User: A glutamate sits on a loop just past a short, tyrosine-bearing helix in this cupin from unclassified Chloroflexota.

The target is: MGSIVMRDFSRPDDVYEFVHGRSLVVRVSEAEEVWRSELEPGWNWDEDLEPYAEGATSCPMTHREYVVSGQIRYLTDEGTEVVGAPGDFLFISPGHRAWVVGDETCVLIDW

The starting nanobody, numbered sequentially rather than by an antibody scheme, is: EVQLVESGGGLVQAGGSLRLSCVASGISFGLFAMAWYRQPPGNERDWVATILLKYPFYADSVKGRFTVSRDNAKNTLYLQMNSLEPEDTATYYCWDSMNKIWGQGTLVTVSS

Structure prediction before any mutation:
């Protein structure tokens, strides 16, 4: 038997605010959550996240990410670089840094 | 006023497990960068683990053995410590990077 869980980012379970944006979280189960990140121009790993990441220099997480608007640039520790644009789906392995490019707010969905 | 209170420390045999908790009061729920540090007897305070948003980060010495997590509904930060060794003996401190606040610490003693 199937079930449907419908969530709305206007009523998030968690909100995380950082210097150049915020992330909204909705949970669909104990193991499943979806993130909507709204990243302002100027957002970058070095300024928005790294100062709070005590002893870490790059993101250790796998991302499954869809770009809704704006653009985001990723650089892996191994030197691979891509720019995600609206409509792109990104699967990003651990060991990367990112920054918003252009003058538009970058909106991402991650799961 | 923001306060952090750690608990869950104690005496445990090598190879054992403990779960530490850090309960926060007065903390803003909108931005969290929380960490665990430890201070071995007679030594400097060392970074152990950080959770930034959903992203956990670990010192090399604890990777694969320790897990940091949090429950925002309870304003609680956790450190699950497995496969403990005598070298893990220390007072463990919770740190709020945003508010620059330390907890009082909880002692973990790992006997061989």
């Amino acid at each position: 038997m199937g079930s449907i869980v419908m969530r709305d980012f206007s009523r998030p379970d968690d909100v995380y605010e950082f210097v150049h944006g915020r992330s909204l979280v909705v949970r669909v189960s104990e193991a499943e959550e979806v993130w909507r990140s709204e990243l302002e121009p100027g957002w970058n790993w070095d300024e928005d996240l790294e100062p709070y990441a005590e002893g870490a220099t790059s993101c250790p997480m796998t991302h499954r990410e869809y770009v809704v608007s704006g653009q985001i640039r990723y650089l892996t520790d191994e030197g691979t670089e891509v720019v995600g644009a609206p409509g792109d789906f990104l699967f990003i392995s651990p060991g990367h840094r990112a920054w918003v490019v252009g003058d538009e707010t970058c909106v991402l969905i991650d799961w | 006023e923001v306060q952090l209170v750690e608990s869950g420390g104690g005496l445990v045999q090598a190879g054992g497990s403990l779960r530490l908790s850090c309960v926060a009061s007065g903390i803003s729920f909108g931005l969290f960068a929380m960490a665990w540090y430890r201070q071995p007897p007679g030594n400097e305070r060392d970074w152990v683990a950080t959770i930034l948003l959903k992203y956990p980060f670990y010192a090399d010495s604890v990777k694969g053995r320790f897990t940091v997590s949090r429950d925002n509904a309870k304003n609680t930060l956790y450190l699950q410590m497995n496969s403990l060794e005598p070298e893990d003996t220390a007072t463990y401190y919770c740190w709020d990077s945003m508010n620059k606040i330390w907890g009082q610490g909880t002692l973990v003693t790992v006997s061989s």

How do they meet?

Model: That glutamate, the target's Glu54, accepts hydrogen bonds from the nanobody's Tyr37, Trp95 and Ser97, while CDR2 lies against aromatic and aliphatic side chains nearby. Every structure and binding outcome here is computed, and none is measured.

User: Taking the start as the parent sequence, what about leucine in place of Ala35 and aspartate in place of Ser97?

Model: Predicted affinity decreases, and no reliable pose emerges. In the parent, CDR1's Ala35 grazes the target's Glu54 and CDR3's Ser97 hydrogen-bonds to it. Leucine may crowd that carboxylate, or aspartate may repel it.

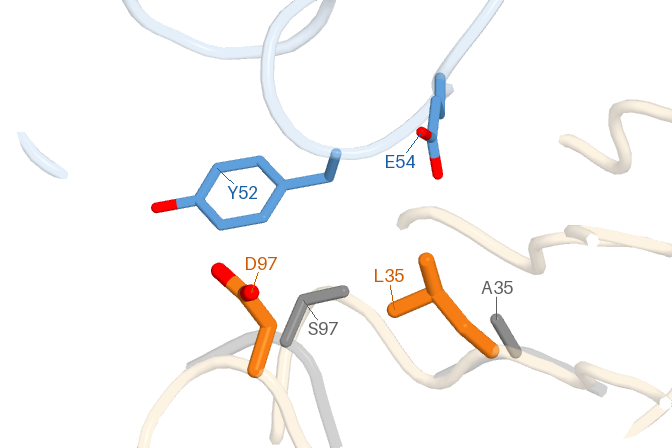
Leucine in place of Ala35 and aspartate in place of Ser97 near Tyr52 and Glu54, with old side chains gray, new ones orange and target residues blue. Dashes in these pictures mark polar contacts in a single prediction; the discussion ignores those that don't recur across predictions.

User: Methionine in place of Gly30, with leucine in place of Thr50?

Model: Predicted affinity is essentially unchanged, so the parent stays. In CDR1, Met30 trades a backbone hydrogen bond with the target's Glu17 for contact with Asp14 and Tyr16. In CDR2, Leu50 keeps the target's Ala53 and adds Glu54, but other CDR2 contacts lapse, perhaps cancelling the gains.

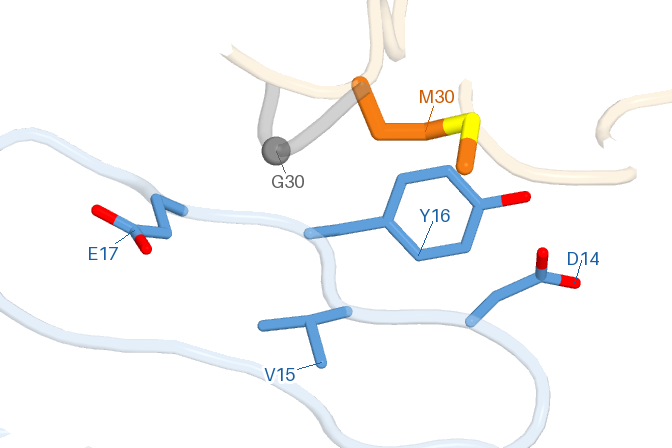
Methionine in place of Gly30, by target residues Asp14 to Glu17.

User: Tryptophan in place of Thr50, and glutamine in place of Ser97?

Model: The calculation strongly disfavors this candidate and cannot place it reliably. Thr50 normally rests against the target's Ala53, where an indole may not fit, though the mutation at Ser97, Glu54's partner, could contribute.

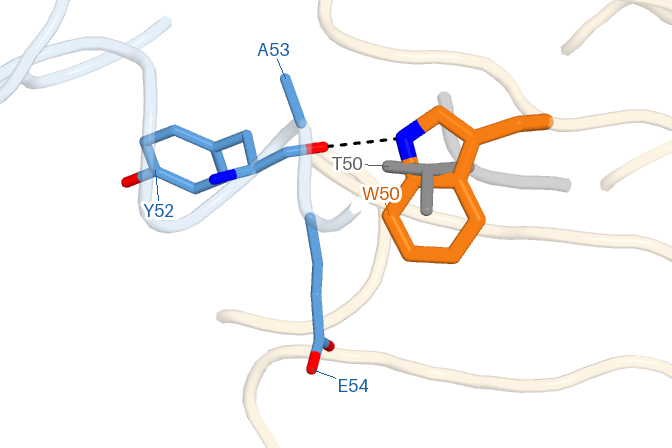
Tryptophan in place of Thr50, by the target's Tyr52, Ala53 and Glu54.

User: And histidine in place of Thr50, alone?

Model: It is predicted to destabilize the complex greatly, leaving the pose uncertain. Since leucine appears tolerated, the space beside the target's Ala53 probably excludes rigid rings.

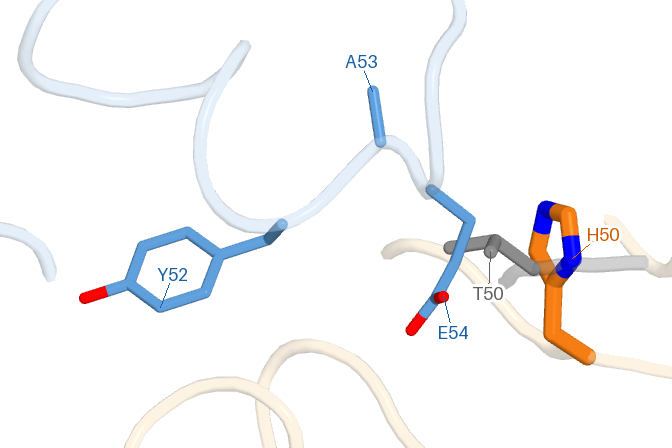
Histidine in place of Thr50, by the target's Tyr52, Ala53 and Glu54.

User: Valine in place of Lys54, plus serine in place of Phe57?

Model: This CDR2 pair is disfavored by the calculation, with no dependable pose. The parent's Lys54 lies against the target's Trp35, and Phe57 covers Trp45, Ala53, Ala56 and Pro60. Either shorter side chain could leave nonpolar surface exposed.

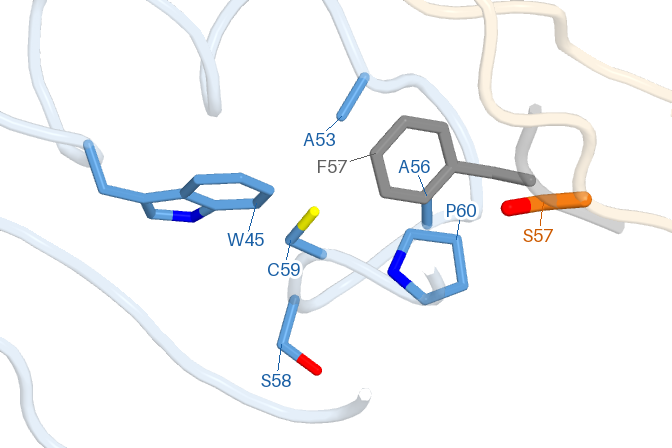
Serine in place of Phe57, near the target's Trp45, Ala53, Ala56 and Pro60.

User: What does arginine in place of Leu52 do?

Model: Predicted affinity decreases sharply, and no convincing pose remains. CDR2's Leu52 nestles among the target's Leu49, Tyr52 and Ala53, a nonpolar patch where burying a long, charged side chain is probably costly.

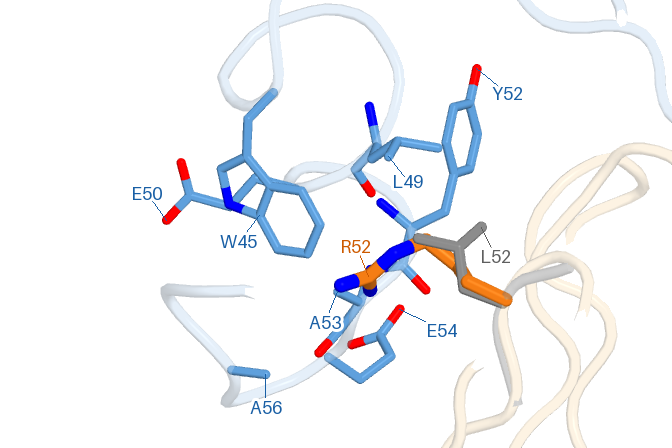
Arginine in place of Leu52, overlaid on the parent's pose near the target's Leu49, Tyr52 and Ala53.

User: Glutamate in place of Gly30, with valine in place of Leu53?

Model: The calculation heavily disfavors them and finds no trustworthy arrangement. CDR2's Leu53 reaches the target's Tyr16, Phe18, Trp35 and Leu49, and valine may fall short. Glu30 would also bring negative charge near the target's Asp14 and Glu17. Either could be responsible.

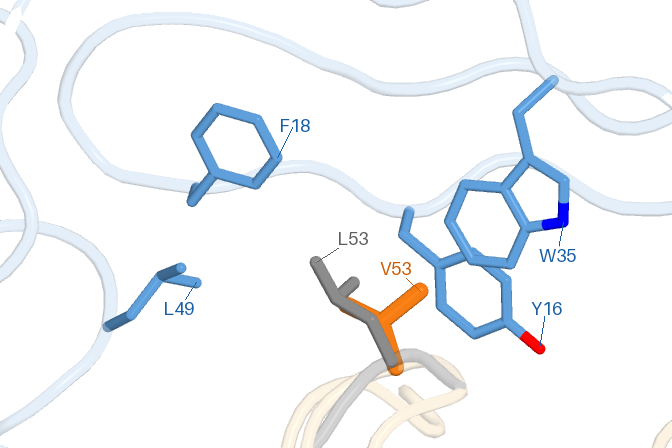
Valine in place of Leu53, overlaid on the parent's pose among the target's Tyr16, Phe18, Trp35 and Leu49.

User: Methionine in place of Tyr55, and glutamine in place of Ser97?

Model: Predicted affinity increases, and this candidate becomes the parent sequence. CDR2's Tyr55 touches the target's Cys59, Met61 and His63, whereas flexible methionine settles against Trp45, Pro60 and Met61. Gln97 keeps the hydrogen bond to the target's Glu54 and also reaches Tyr52. Both plausibly improve packing, but their shares cannot be separated.

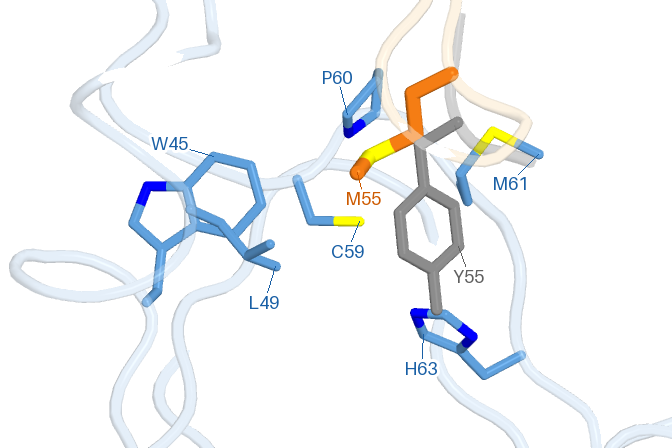
Methionine in place of Tyr55, near the target's Trp45, Cys59, Pro60, Met61 and His63.

User: Isoleucine in place of Leu52, with asparagine in place of Phe57?

Model: A large destabilization is predicted, without a credible pose. Isoleucine branches closer to the backbone and may fit poorly against the target's helix, while asparagine puts a polar amide where the ring covers the target's Ala53 and Pro60.

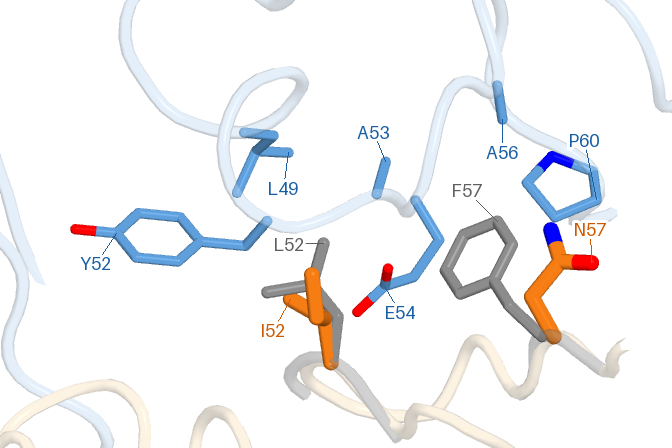
Isoleucine in place of Leu52 and asparagine in place of Phe57, overlaid on the parent's pose near the target's Leu49, Ala53 and Pro60.

User: Arginine in place of Lys54, again with asparagine in place of Phe57?

Model: Predicted affinity decreases steeply, and the pose is unresolved. Arginine keeps the charge but may sit differently against the target's Trp35 and Met61. The recurring asparagine suggests that position 57 needs a nonpolar side chain, though it is never changed alone.

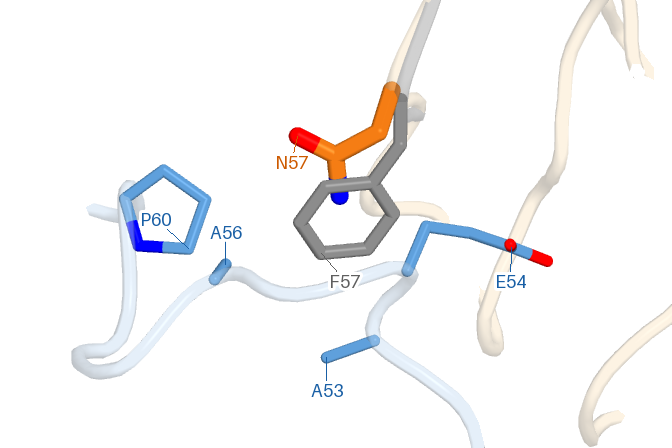
Asparagine in place of Phe57, overlaid on the parent's pose near the target's Ala53, Glu54, Ala56 and Pro60.

User: Asparagine in place of Phe29, and leucine in place of Phe57?

Model: The calculation favors this pair, making it the new parent sequence. In CDR1, Phe29 has no lasting target contact, but Asn29 meets the target's Val15. Leu57 gives up the target's Glu54 and Ala56 yet still covers Ala53 and Pro60, so nonpolar character may matter more there than size. Either mutation could supply the gain.

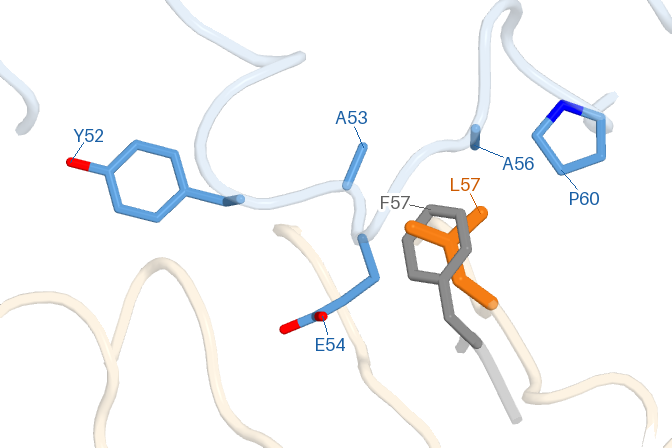
Leucine in place of Phe57, near the target's Ala53, Glu54, Ala56 and Pro60.

User: Arginine in place of both Asn29 and Phe32?

Model: Together they are predicted to destabilize the complex severely. Arg29 only brushes the target's Val15. CDR1's Phe32 sits among the target's Phe18, Leu49 and Tyr52, whereas Arg32 turns to Tyr16 and hydrogen-bonds to the backbone of Glu17. That bond probably cannot repay the lost hydrophobic contact.

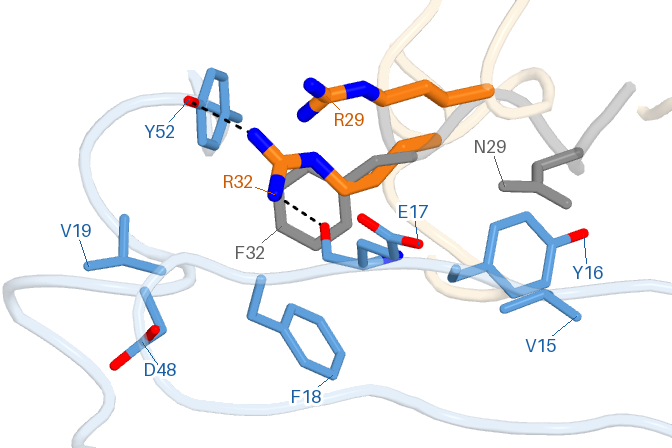
Arginine in place of Asn29 and Phe32, near the target's Val15 to Phe18 and Tyr52.

User: Just alanine in place of Gly30?

Model: This mutation is predicted to stabilize the complex, and it joins the parent sequence. The backbone hydrogen bond, by now made with the target's Val15, persists, and alanine adds contact with Tyr16. A methyl group seems small enough to add packing without disturbing the backbone pairing.

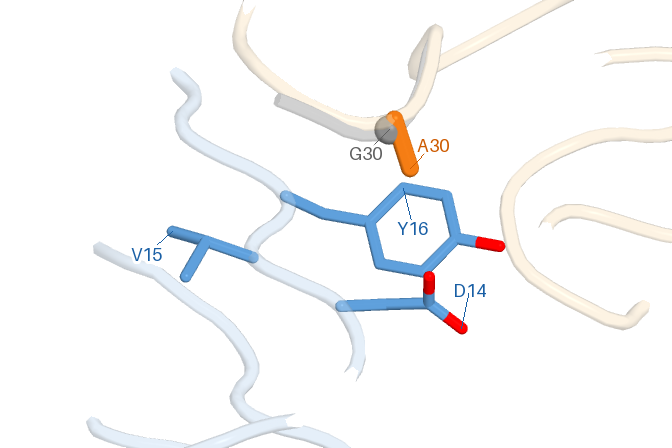
Alanine in place of Gly30, by the target's Asp14, Val15 and Tyr16.

User: Phenylalanine in place of Leu57, with glutamine in place of Met98?

Model: Predicted affinity decreases. The ring regains the target's Glu54 and Ala56, but CDR3's Gln98 loses methionine's contact with the target's Phe18. The salt bridge from the nanobody's Lys54 to the target's Asp110 also disappears. These losses may outweigh the wider coverage.

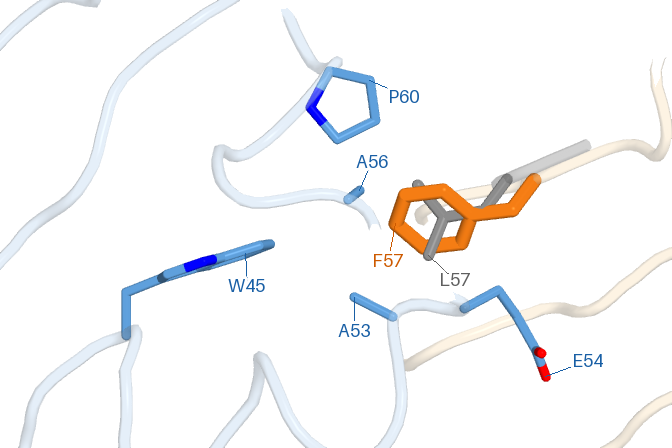
Phenylalanine in place of Leu57, near the target's Ala53, Glu54, Ala56 and Pro60.

User: Lysine in place of Gln97, with glutamine in place of Met98?

Model: The calculation is about neutral, so the parent stands. Lys97 stays against the target's Tyr52 and exchanges a hydrogen bond to Pro51's backbone for a salt bridge with Glu54. That may offset Gln98, which leaves the target's Phe18 and only skims Glu17 and Tyr52.

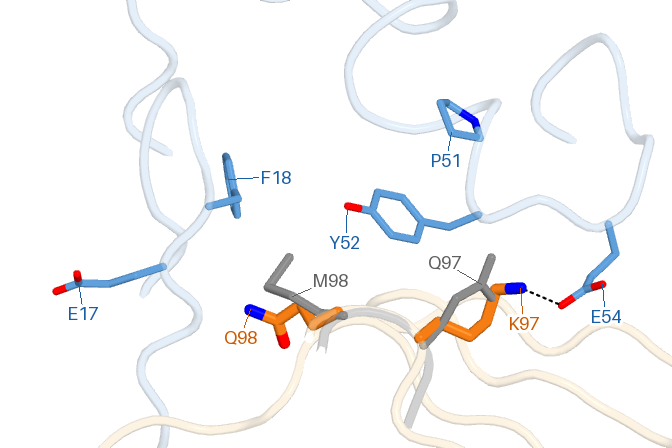
Lysine in place of Gln97 and glutamine in place of Met98, near the target's Phe18, Pro51, Tyr52 and Glu54.

User: Alanine in place of Pro56?

Model: It is disfavored by the calculation. Proline touches the target's Met61, and alanine makes no lasting contact. The ring may also help hold CDR2 in shape.

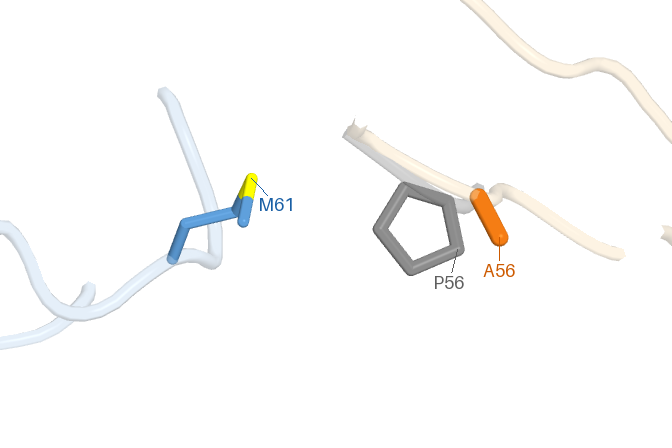
Alanine in place of Pro56, by the target's Met61.

User: Which design comes out best, and what does this target want?

Model: The best carries Asn29, Ala30, Met55, Leu57 and Gln97, with a confidently modelled interface and predicted affinity far above the start.

Its sequence is: EVQLVESGGGLVQAGGSLRLSCVASGISNALFAMAWYRQPPGNERDWVATILLKMPLYADSVKGRFTVSRDNAKNTLYLQMNSLEPEDTATYYCWDQMNKIWGQGTLVTVSS

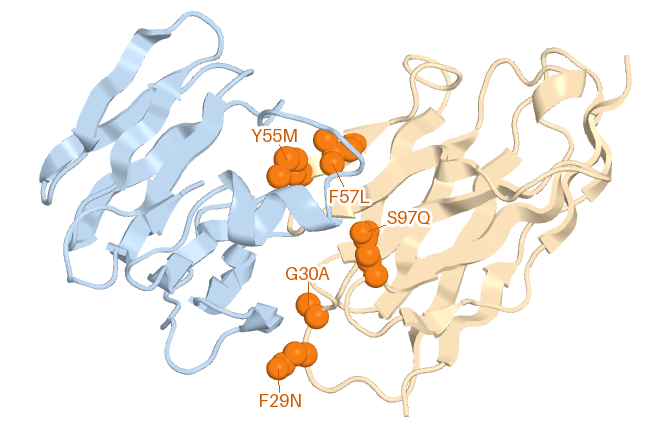
The whole final complex, with the target pale blue, the binder pale orange and side chains that differ from the start as orange spheres.

The predictions favor a nonpolar core, with the nanobody's Phe32, Leu52 and Leu53 covering the target's helix and the aromatic Tyr16, Phe18 and Trp35. Beside it, the nanobody's Met55, Pro56 and Leu57 cover the target's loop around Pro60 and Met61. At the edges, they favor alanine at binder position 30, hydrogen-bond donors such as Tyr37 and Gln97 near the target's Glu54 and Pro51, and lysine facing its Asp110.

They disfavor arginine at binder position 52, rings at 50 and alanine at 56. On weaker evidence from paired mutations, they also argue against arginine at 32, shortening Leu53, polar residues at 57 and acidic side chains facing the target's carboxylates.